# A nanobody against an oxidoreductase C-terminal domain-containing protein

The target was an oxidoreductase C-terminal domain-containing protein from Actinomycetes.

Target sequence: MPWFWSDQFDLKLQIAGLWTGHDYYVVRGVPERESFSVLYYRDDDLMAVASVNAPSDYMVVRKALTQESTIRAEDARDVSVSLRELIRPLPGNVRRRRRRP

Starting nanobody, numbered sequentially along the chain: EVQLVESGGGVVQPGGSLRLSCVASRIDFEASFIAWYRQTPGNQRDWLATIMPGGPNIYADSVKGRFTVSRDNAKNTVYLQMNSLRPEDTALYYCRDLLSSYWGQGTLVTVSS

Here is the predicted structure of the unmutated complex.
Amino acid sequence: MPWFWSDQFDLKLQIAGLWTGHDYYVVRGVPERESFSVLYYRDDDLMAVASVNAPSDYMVVRKALTQESTIRAEDARDVSVSLRELIRPLPGNVRRRRRRP
Amino acid sequence: EVQLVESGGGVVQPGGSLRLSCVASRIDFEASFIAWYRQTPGNQRDWLATIMPGGPNIYADSVKGRFTVSRDNAKNTVYLQMNSLRPEDTALYYCRDLLSSYWGQGTLVTVSS
């Protein structure tokens, strides 16, 4: 998965997954504290996260994308619940589709 | 290397509007994370807004409702539309590519009577 750290100034960007082909997104976080994440979805499938100064969100979504798990968009819209508590397994007979190059 | 060039700064009266441009080159523009900042003398640069790939625009509370960011992928350009300008908006305005951490050179906005 693509991964990048900005080591200068006050914004650190971390990306997991590929957002290309998404049809909607969910924004979480506290912009006035310069800490937020964008979760990208296609057909209710979680595809990617881009996190700014939000390493916990990044790690949770990275785990979900790599371990046949997901975070449902309707749950992620409730920003009062941490993403870690929202991880759910994909159905046992369905595997995450291969990412496009 | 990434290059960012801001333009569109100038002198404007309070209550006026101004649109800044940030032309980016030598980057994958549609996948870029471009942010706007401003700086007054003696202070650190303040973050204003970020355009994320795929469309969300995230704003600092200080400018939400007055400033709008947009992009034109055909021109590799990010815009900052500034409305209802106030004297405290007087600053050097910079764009920044968050992946490369490169900055533009800045464009000066002066809001005065």
């Amino acid at each position: 998965m693509p991964w990048f750290w900005s080591d200068q100034f006050d914004l650190k960007l971390q990306i997991a997954g590929l957002w290309t082909g998404h049809d909607y997104y969910v924004v979480r976080g506290v912009p006035e504290r310069e800490s937020f994440s964008v979760l990208y979805y296609r057909d209710d499938d979680l595809m990617a996260v881009a996190s700014v100064n939000a390493p916990s969100d990044y790690m949770v979504v990275r785990k979900a994308l790599t371990q046949e798990s997901t975070i449902r968009a309707e749950d992620a819209r409730d920003v009062s619940v941490s993403l870690r508590e929202l991880i759910r397994p994909l159905p046992g007979n369905v595997r995450r589709r291969r990412r496009r190059p | 290397e990434v290059q960012l060039v801001e333009s569109g700064g100038g002198v404007v009266q309070p209550g006026g509007s101004l649109r800044l441009s940030c032309v980016a080159s030598r980057i994958d523009f549609e996948a870029s994370f471009i942010a706007w900042y401003r700086q007054t003398p003696g202070n650190q640069r303040d973050w204003l807004a970020t355009i994320m790939p795929g469309g969300p625009n995230i704003y600092a509370d200080s400018v939400k409702g007055r400033f709008t960011v947009s992009r034109d992928n055909a021109k590799n350009t990010v815009y900052l539309q500034m409305n209802s300008l106030r004297p405290e908006d007087t600053a050097l305005y910079y764009c920044r590519d968050l992946l490369s951490s490169y900055w533009g050179q800045g464009t000066l906005v002066t809001v005065s009577s």

All structures and binding effects described here were computed, and none was measured.

## CDR2 and the target's strands

G55->V/P56->W/I58->W was predicted to weaken binding. In the starting design, the binder's P56 rested on target Y25 and V38, I58 lay against target V27, P31 and F36, and G55 only grazed target Y25. The variant could not be placed reliably, perhaps because the tryptophans crowded a surface already covered by compact side chains.

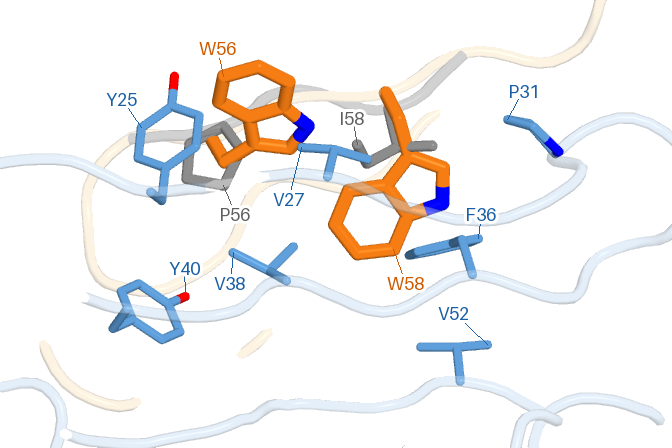
I58->W and P56->W, overlaid on the earlier pose near target Y25, V27, P31, F36 and V38, with old side chains gray, new ones orange and target residues blue. Here and below, any dashes link polar atoms that lie close in one sampled model; only those that persist from model to model count as bonds in the text.

G55->F/S101->R also weakened predicted binding and left the pose uncertain. Neither original residue had made a substantial contact. Glycine allows backbone turns that other residues resist, so replacing G55 may have disturbed CDR2, although the arginine could also have contributed.

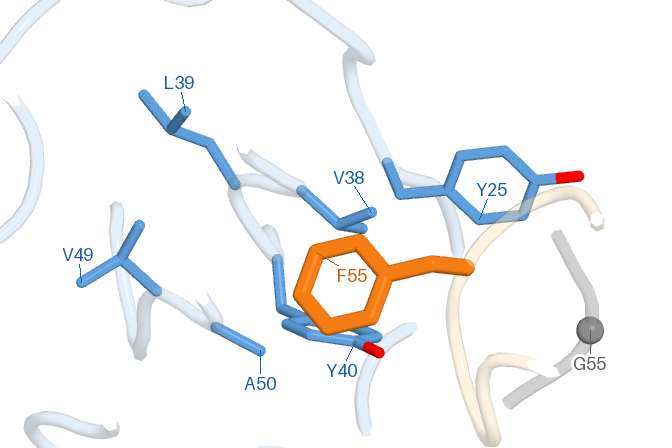
G55->F, overlaid on the earlier pose near target Y25, V38 and Y40.

With M52->D/L99->V, predicted binding weakened greatly, and no dependable pose emerged. The binder's M52 had covered target F36 and V38, while L99 had touched target L13. Aspartate would bring a charge to a nonpolar patch, a plausible penalty alongside the shorter reach of valine.

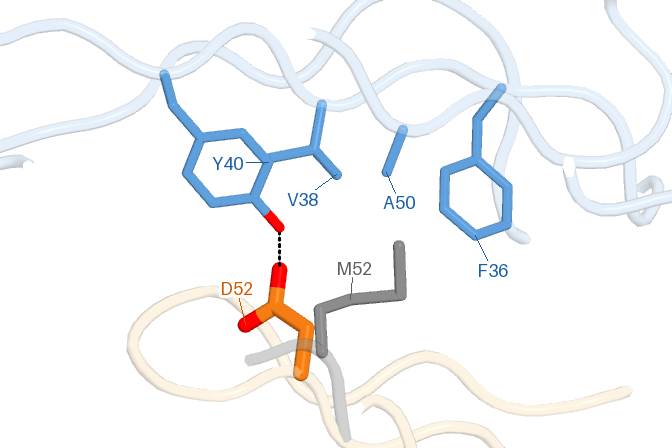
M52->D beside target F36, V38, Y40 and A50.

F33->L/P53->Y/I58->W/S101->N was likewise predicted to weaken binding severely. The binder's F33 had contacted target L13, I15 and A50, and P53 had leaned on target W19 while its backbone hydrogen-bonded to target Y40. With no trustworthy pose, the cause remained open, though large rings at 53 and 58 may have been hard to accommodate.

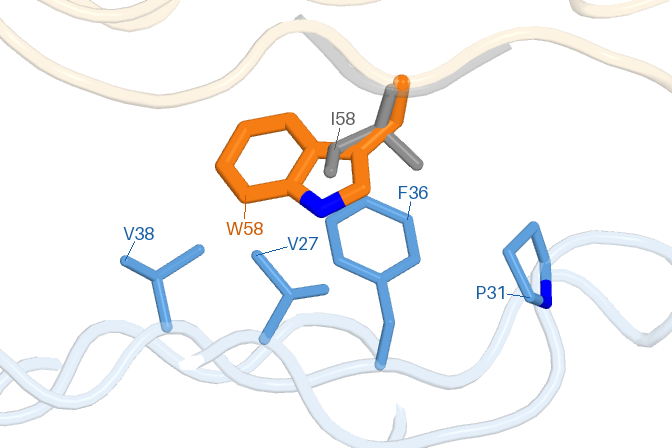
I58->W, overlaid on the earlier pose near target V27, P31, F36 and V38.

## Around the target's W19 and L13

F29->V/P53->A was predicted to strengthen binding and became the running best. The binder's A53 kept proline's contacts with target W19 and Y40, and position 29 had no lasting contact before or after. The pose shifted, allowing binder Y37 and R96 to hydrogen-bond to the backbone of target L11, and binder Q44 to reach target F9. The gain may therefore have come from how the whole nanobody settled.

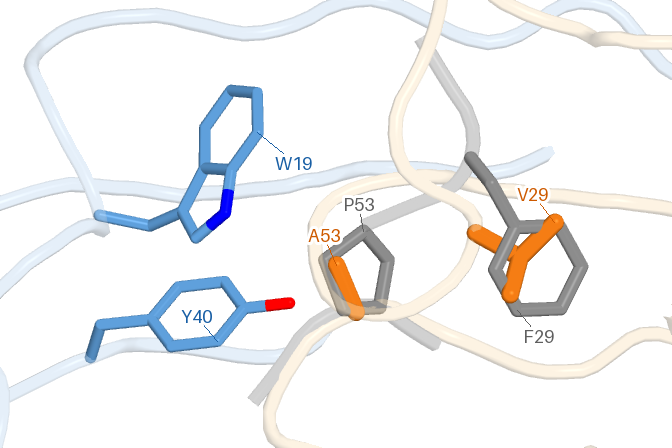
P53->A and F29->V, with target W19 and Y40.

F33->Y/N57->K/L99->E/S101->N strengthened predicted binding further and was carried forward. On the target, Y33 retained L13, I15 and A50 but released W19, E99 still touched L13, K57 brushed Y25, and N101 made a new contact with D10.

The pose moved again. Binder E30 reached target W19, and binder Y37 traded its bond to target L11 for packing and a hydrogen bond with target E34. Binder Q44 and W47 lost target F9 and L11, respectively. A more polar CDR3 may have suited the acidic loop around D10, but no single change could be credited.

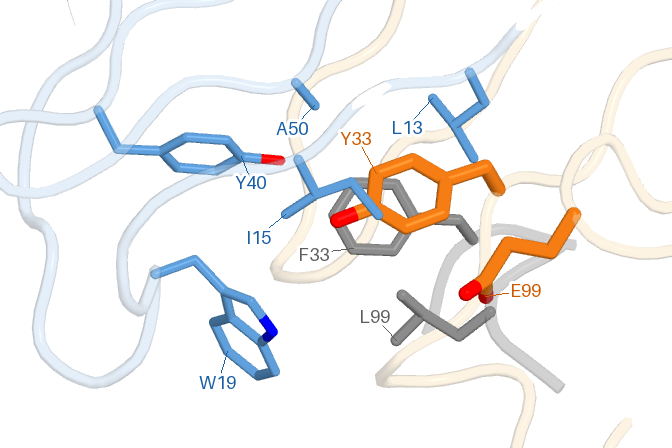
F33->Y and L99->E near target L13, I15, W19 and A50.

Predicted binding weakened with M52->F/K57->I/I58->L/E99->R. The binder's F52 added target A50 to methionine's contacts, L58 kept isoleucine's partners, and I57 remained marginal. Binder W103 also gained target F9. The clearest loss was at 99, where arginine only skimmed target L13 and I15, but the contacts alone did not account well for the result.

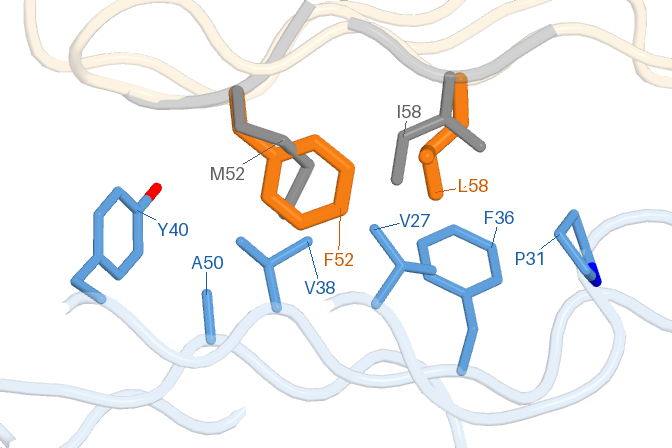
M52->F and I58->L against target V27, P31, F36, V38 and A50.

E30->D/A31->R/Y33->W/Y59->L was predicted to weaken binding sharply. The binder's shorter D30 nearly lost target W19, while R31 and W33 both came to lie against it. W33 also kept tyrosine's partners, and position 59 still just grazed target E32. Crowding around W19 was conceivable, but no obvious loss explained so large a decline.

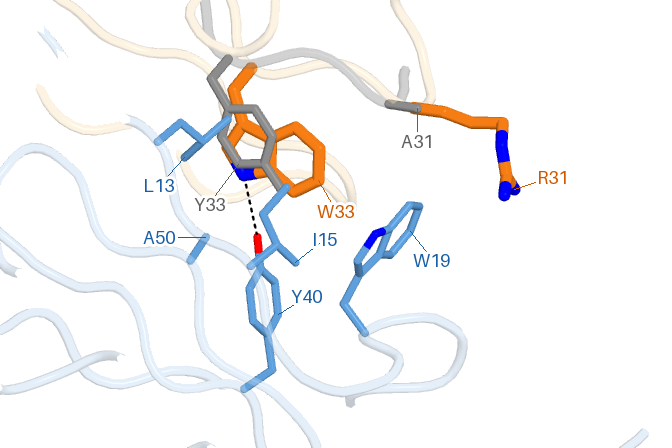
Y33->W and A31->R near target L13, I15, W19 and A50.

## CDR3 and the hydrophobic center

For L98->R/E99->R, the prediction was much weaker binding. The binder's L98 had made a nonpolar contact with target L11. R98 still touched that residue and formed salt bridges with target D10 and E34, but the nanobody adopted a different pose and R99 lost target L13. Pairing opposite charges apparently did not compensate for the rearrangement.

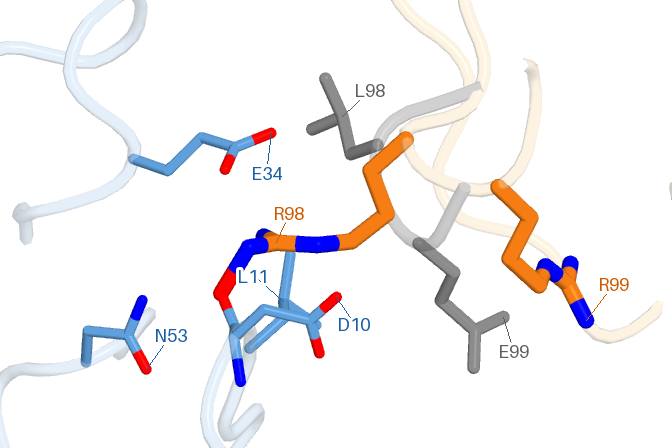
L98->R and E99->R near target D10, L11 and E34, with the old binder overlaid on the new pose.

M52->V/N101->D brought a large predicted weakening. Valine at binder position 52 still reached target F36 and V38, but D101 lost asparagine's contact with target D10, plausibly through repulsion between the aspartates. Binder Y37 left target E34 for L11, and binder E30 left target W19. New contacts from binder R45 to target F9 and from the binder's G54 backbone to target H22 did not make up the difference.

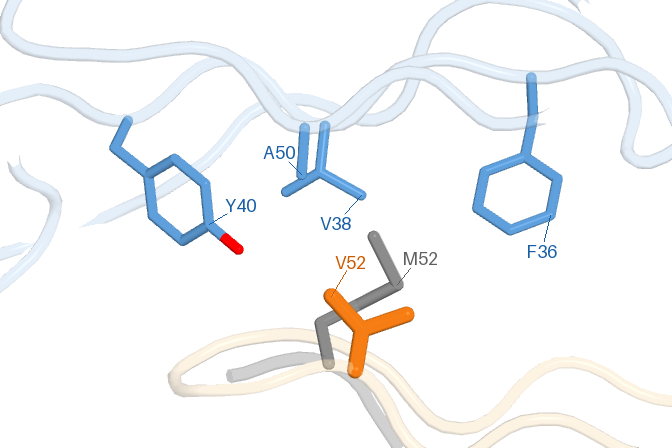
M52->V beside target F36, V38, Y40 and A50.

M52->S/R96->Y, too, was predicted to weaken binding greatly. The binder's small, polar S52 lost target F36 and scarcely reached target V38 and Y40. Y96 preserved the contact with target L11 but removed a positive charge near an acidic loop. Either effect could have outweighed the gains: a hydrogen bond from binder Y33 to target Y40, and packing of binder L98 on target L13 and V52.

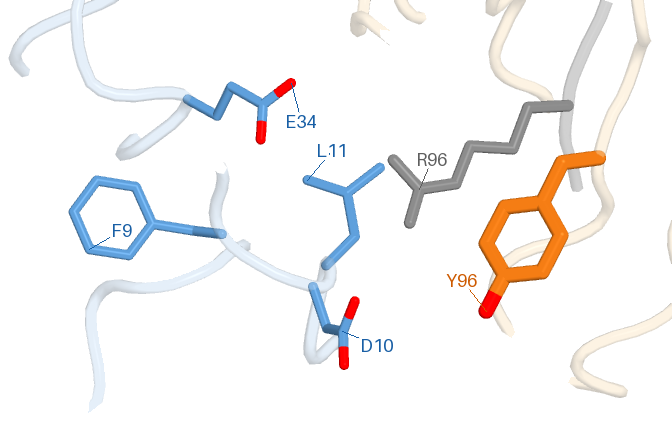
R96->Y near target F9, D10, L11 and E34.

P56->F/R96->I/Y102->F markedly weakened predicted binding. The binder's F56 touched the same target residues as proline, Y25, V38 and Y40, and position 102 stayed out of contact. I96 moved from target L11 to F9, while binder M52 and E30 lost target F36 and W19, respectively. Binder L98 gained target L13 and E99 gained target I15, but extra bulk at 56 or the missing charge at 96 may have mattered more.

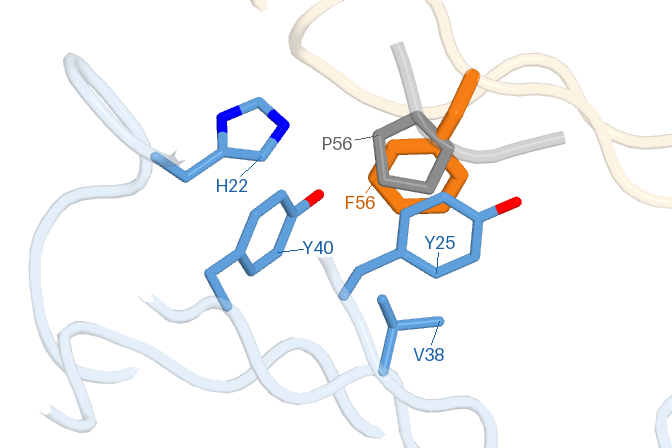
P56->F beside target H22, Y25, V38 and Y40.

Y33->V/L98->D was predicted to weaken binding substantially, and its pose could not be established. Valine removed the binder ring that had lain on target L13, I15 and A50. Aspartate replaced the leucine against target L11 with a negative charge close to target D10 and E34, arguably the more serious mismatch, though the effects were not separated.

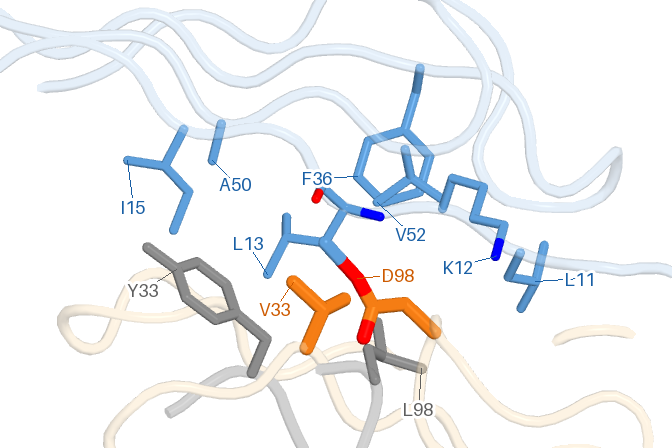
Y33->V and L98->D near target L11, L13, I15 and A50.

## The polar rim and neighboring side chains

E30->R/Y33->W/P56->D/I58->L weakened predicted binding. On the target, R30 lost W19, W33 exchanged I15 for F36, and L58 kept only F36. D56 hydrogen-bonded to target H22 and stayed on Y25, but gave up V38 and Y40. Binder M52 slid from target F36 to Y25, binder R45 reached target Q8, and the backbone bond from binder A53 to target Y40 disappeared. The new polar contact seemed a poor exchange for the original CDR2 fit.

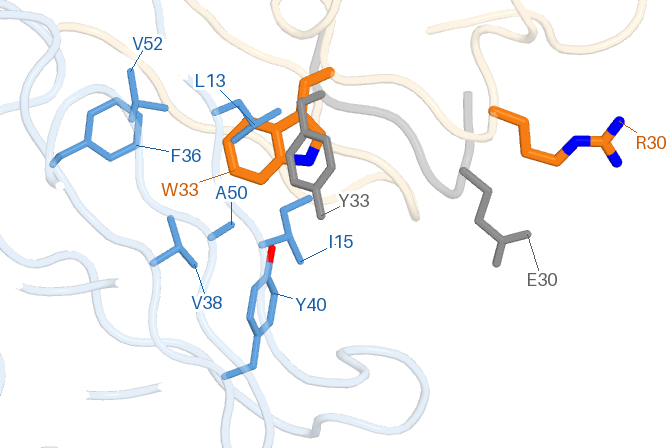
Y33->W and E30->R, with target L13, I15, F36 and A50.

Y59->K/R96->K left predicted binding about the same, and the running best was retained. The binder's K96 traded packing on target L11 for a salt bridge with target D10, while position 59 remained peripheral. Binder Y37 and W47 picked up target L11 as they lost target E34 and E32, respectively, and binder A31 gained target W19. Compared with the tyrosine and isoleucine variants, this suggested value in a positive charge at 96.

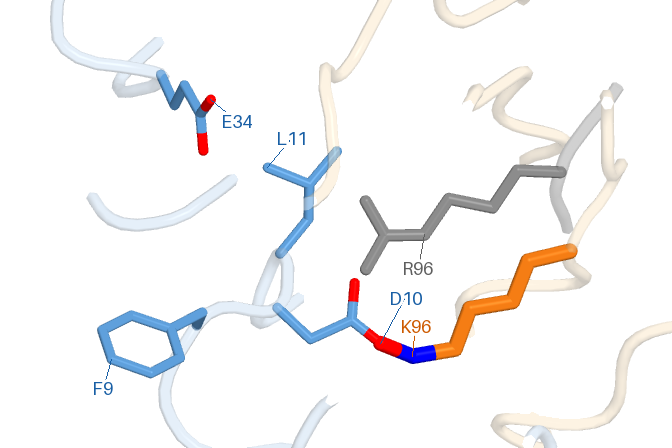
R96->K near target F9, D10, L11 and E34.

With E30->W/P56->E/K57->L, binding was predicted to weaken steeply. The binder's W30 lost target W19, and L57, like lysine, only brushed target Y25. E56 hydrogen-bonded to target H22 and Y40 and still lay against Y25 and Y40, but no longer covered V38. As in the variant with aspartate at 56, the backbone bond from binder A53 to target Y40 was lost, hinting that an acid here disturbed the loop's seating.

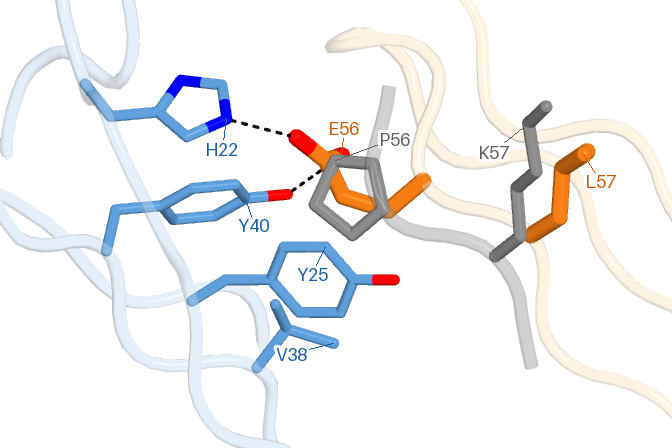
P56->E and K57->L near target H22, Y25, V38 and Y40.

Y33->T/A53->V/P56->V was predicted to strengthen binding and became the running best. The binder's V53 added target I15 while keeping W19 and the backbone bond to Y40, and V56 preserved proline's contacts. T33 only grazed target L13, so an aromatic ring there was dispensable in this combination. Binder L98 gained target V52, while binder E30 and E99 lost target W19 and L13, respectively. Shrinking residue 33 may have made room for V53 to take over the contact with I15.

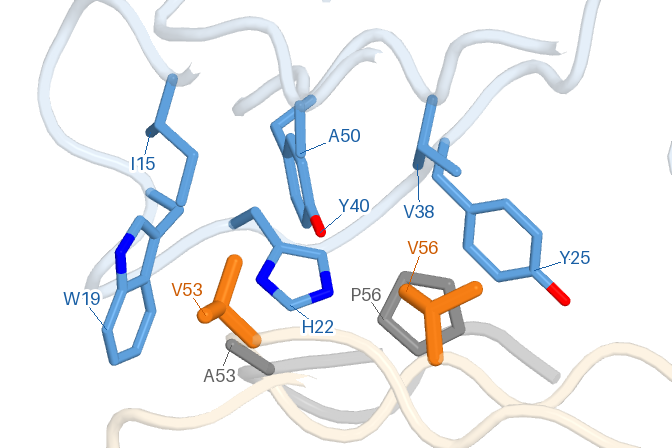
P56->V and A53->V among target I15, W19, Y25, V38 and Y40.

T33->W/V56->T/I58->F was predicted to weaken binding heavily and yielded no reliable pose. Tryptophan may have competed for space with binder V53, and threonine introduced a hydroxyl where valine had covered target Y25, V38 and Y40. Phenylalanine, like tryptophan before it, may have been too bulky for the site of binder I58 against target V27, P31 and F36.

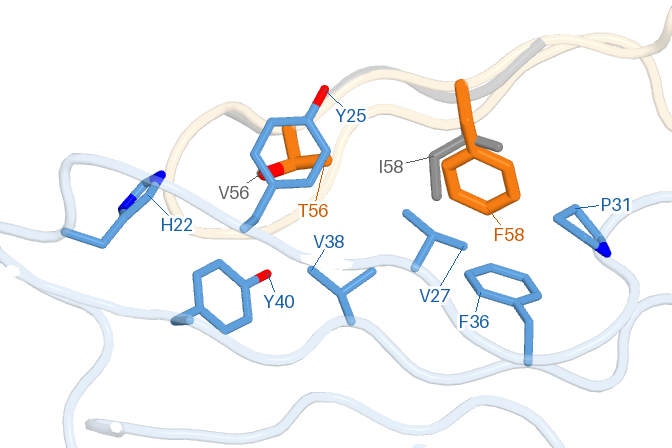
I58->F and V56->T, overlaid on the earlier pose near target Y25, V27, P31, F36 and V38.

## What the target wanted from a binder

The best design overall carried F29->V/F33->T/P53->V/P56->V/N57->K/L99->E/S101->N. It had a confidently modelled interface and was predicted to bind far more strongly than the start.

Final sequence: EVQLVESGGGVVQPGGSLRLSCVASRIDVEASTIAWYRQTPGNQRDWLATIMVGGVKIYADSVKGRFTVSRDNAKNTVYLQMNSLRPEDTALYYCRDLESNYWGQGTLVTVSS

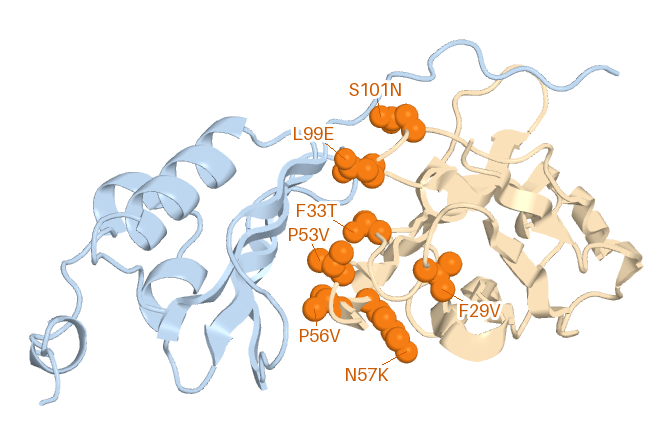
The final complex, with the target pale blue, the binder pale orange and side chains that differ from the start as orange spheres.

The predictions favored moderately sized, nonpolar side chains in CDR2. Binder M52 covered target F36 and V38, V56 covered target Y25, V38 and Y40, and I58 covered target V27, P31 and F36. Binder V53 touched target I15 and W19 while its backbone bonded to Y40, and it worked alongside a small threonine at 33.

In CDR3, they favored leucine at 98 against target L11 and V52, a basic residue at 96, and a neutral polar residue at 101. In the final model, binder R96 and N101 hydrogen-bonded to the backbone of target F9 and L11, respectively. The unchanged framework completed the interface: Y37 and W47 met the target's P31–E34 loop, while P41, R45, L92, W103 and L108 lay against the segment bearing target W3, W5 and Q8.

The predictions disfavored variants with tryptophan at binder position 33, aromatic rings at 56 or 58, any tested replacement of M52, acids at 56 or 101, or either charge at 98. Because changes always came in groups, these preferences remained inferences. New salt bridges and hydrogen bonds repeatedly failed to improve predicted binding when the surrounding hydrophobic fit was disturbed.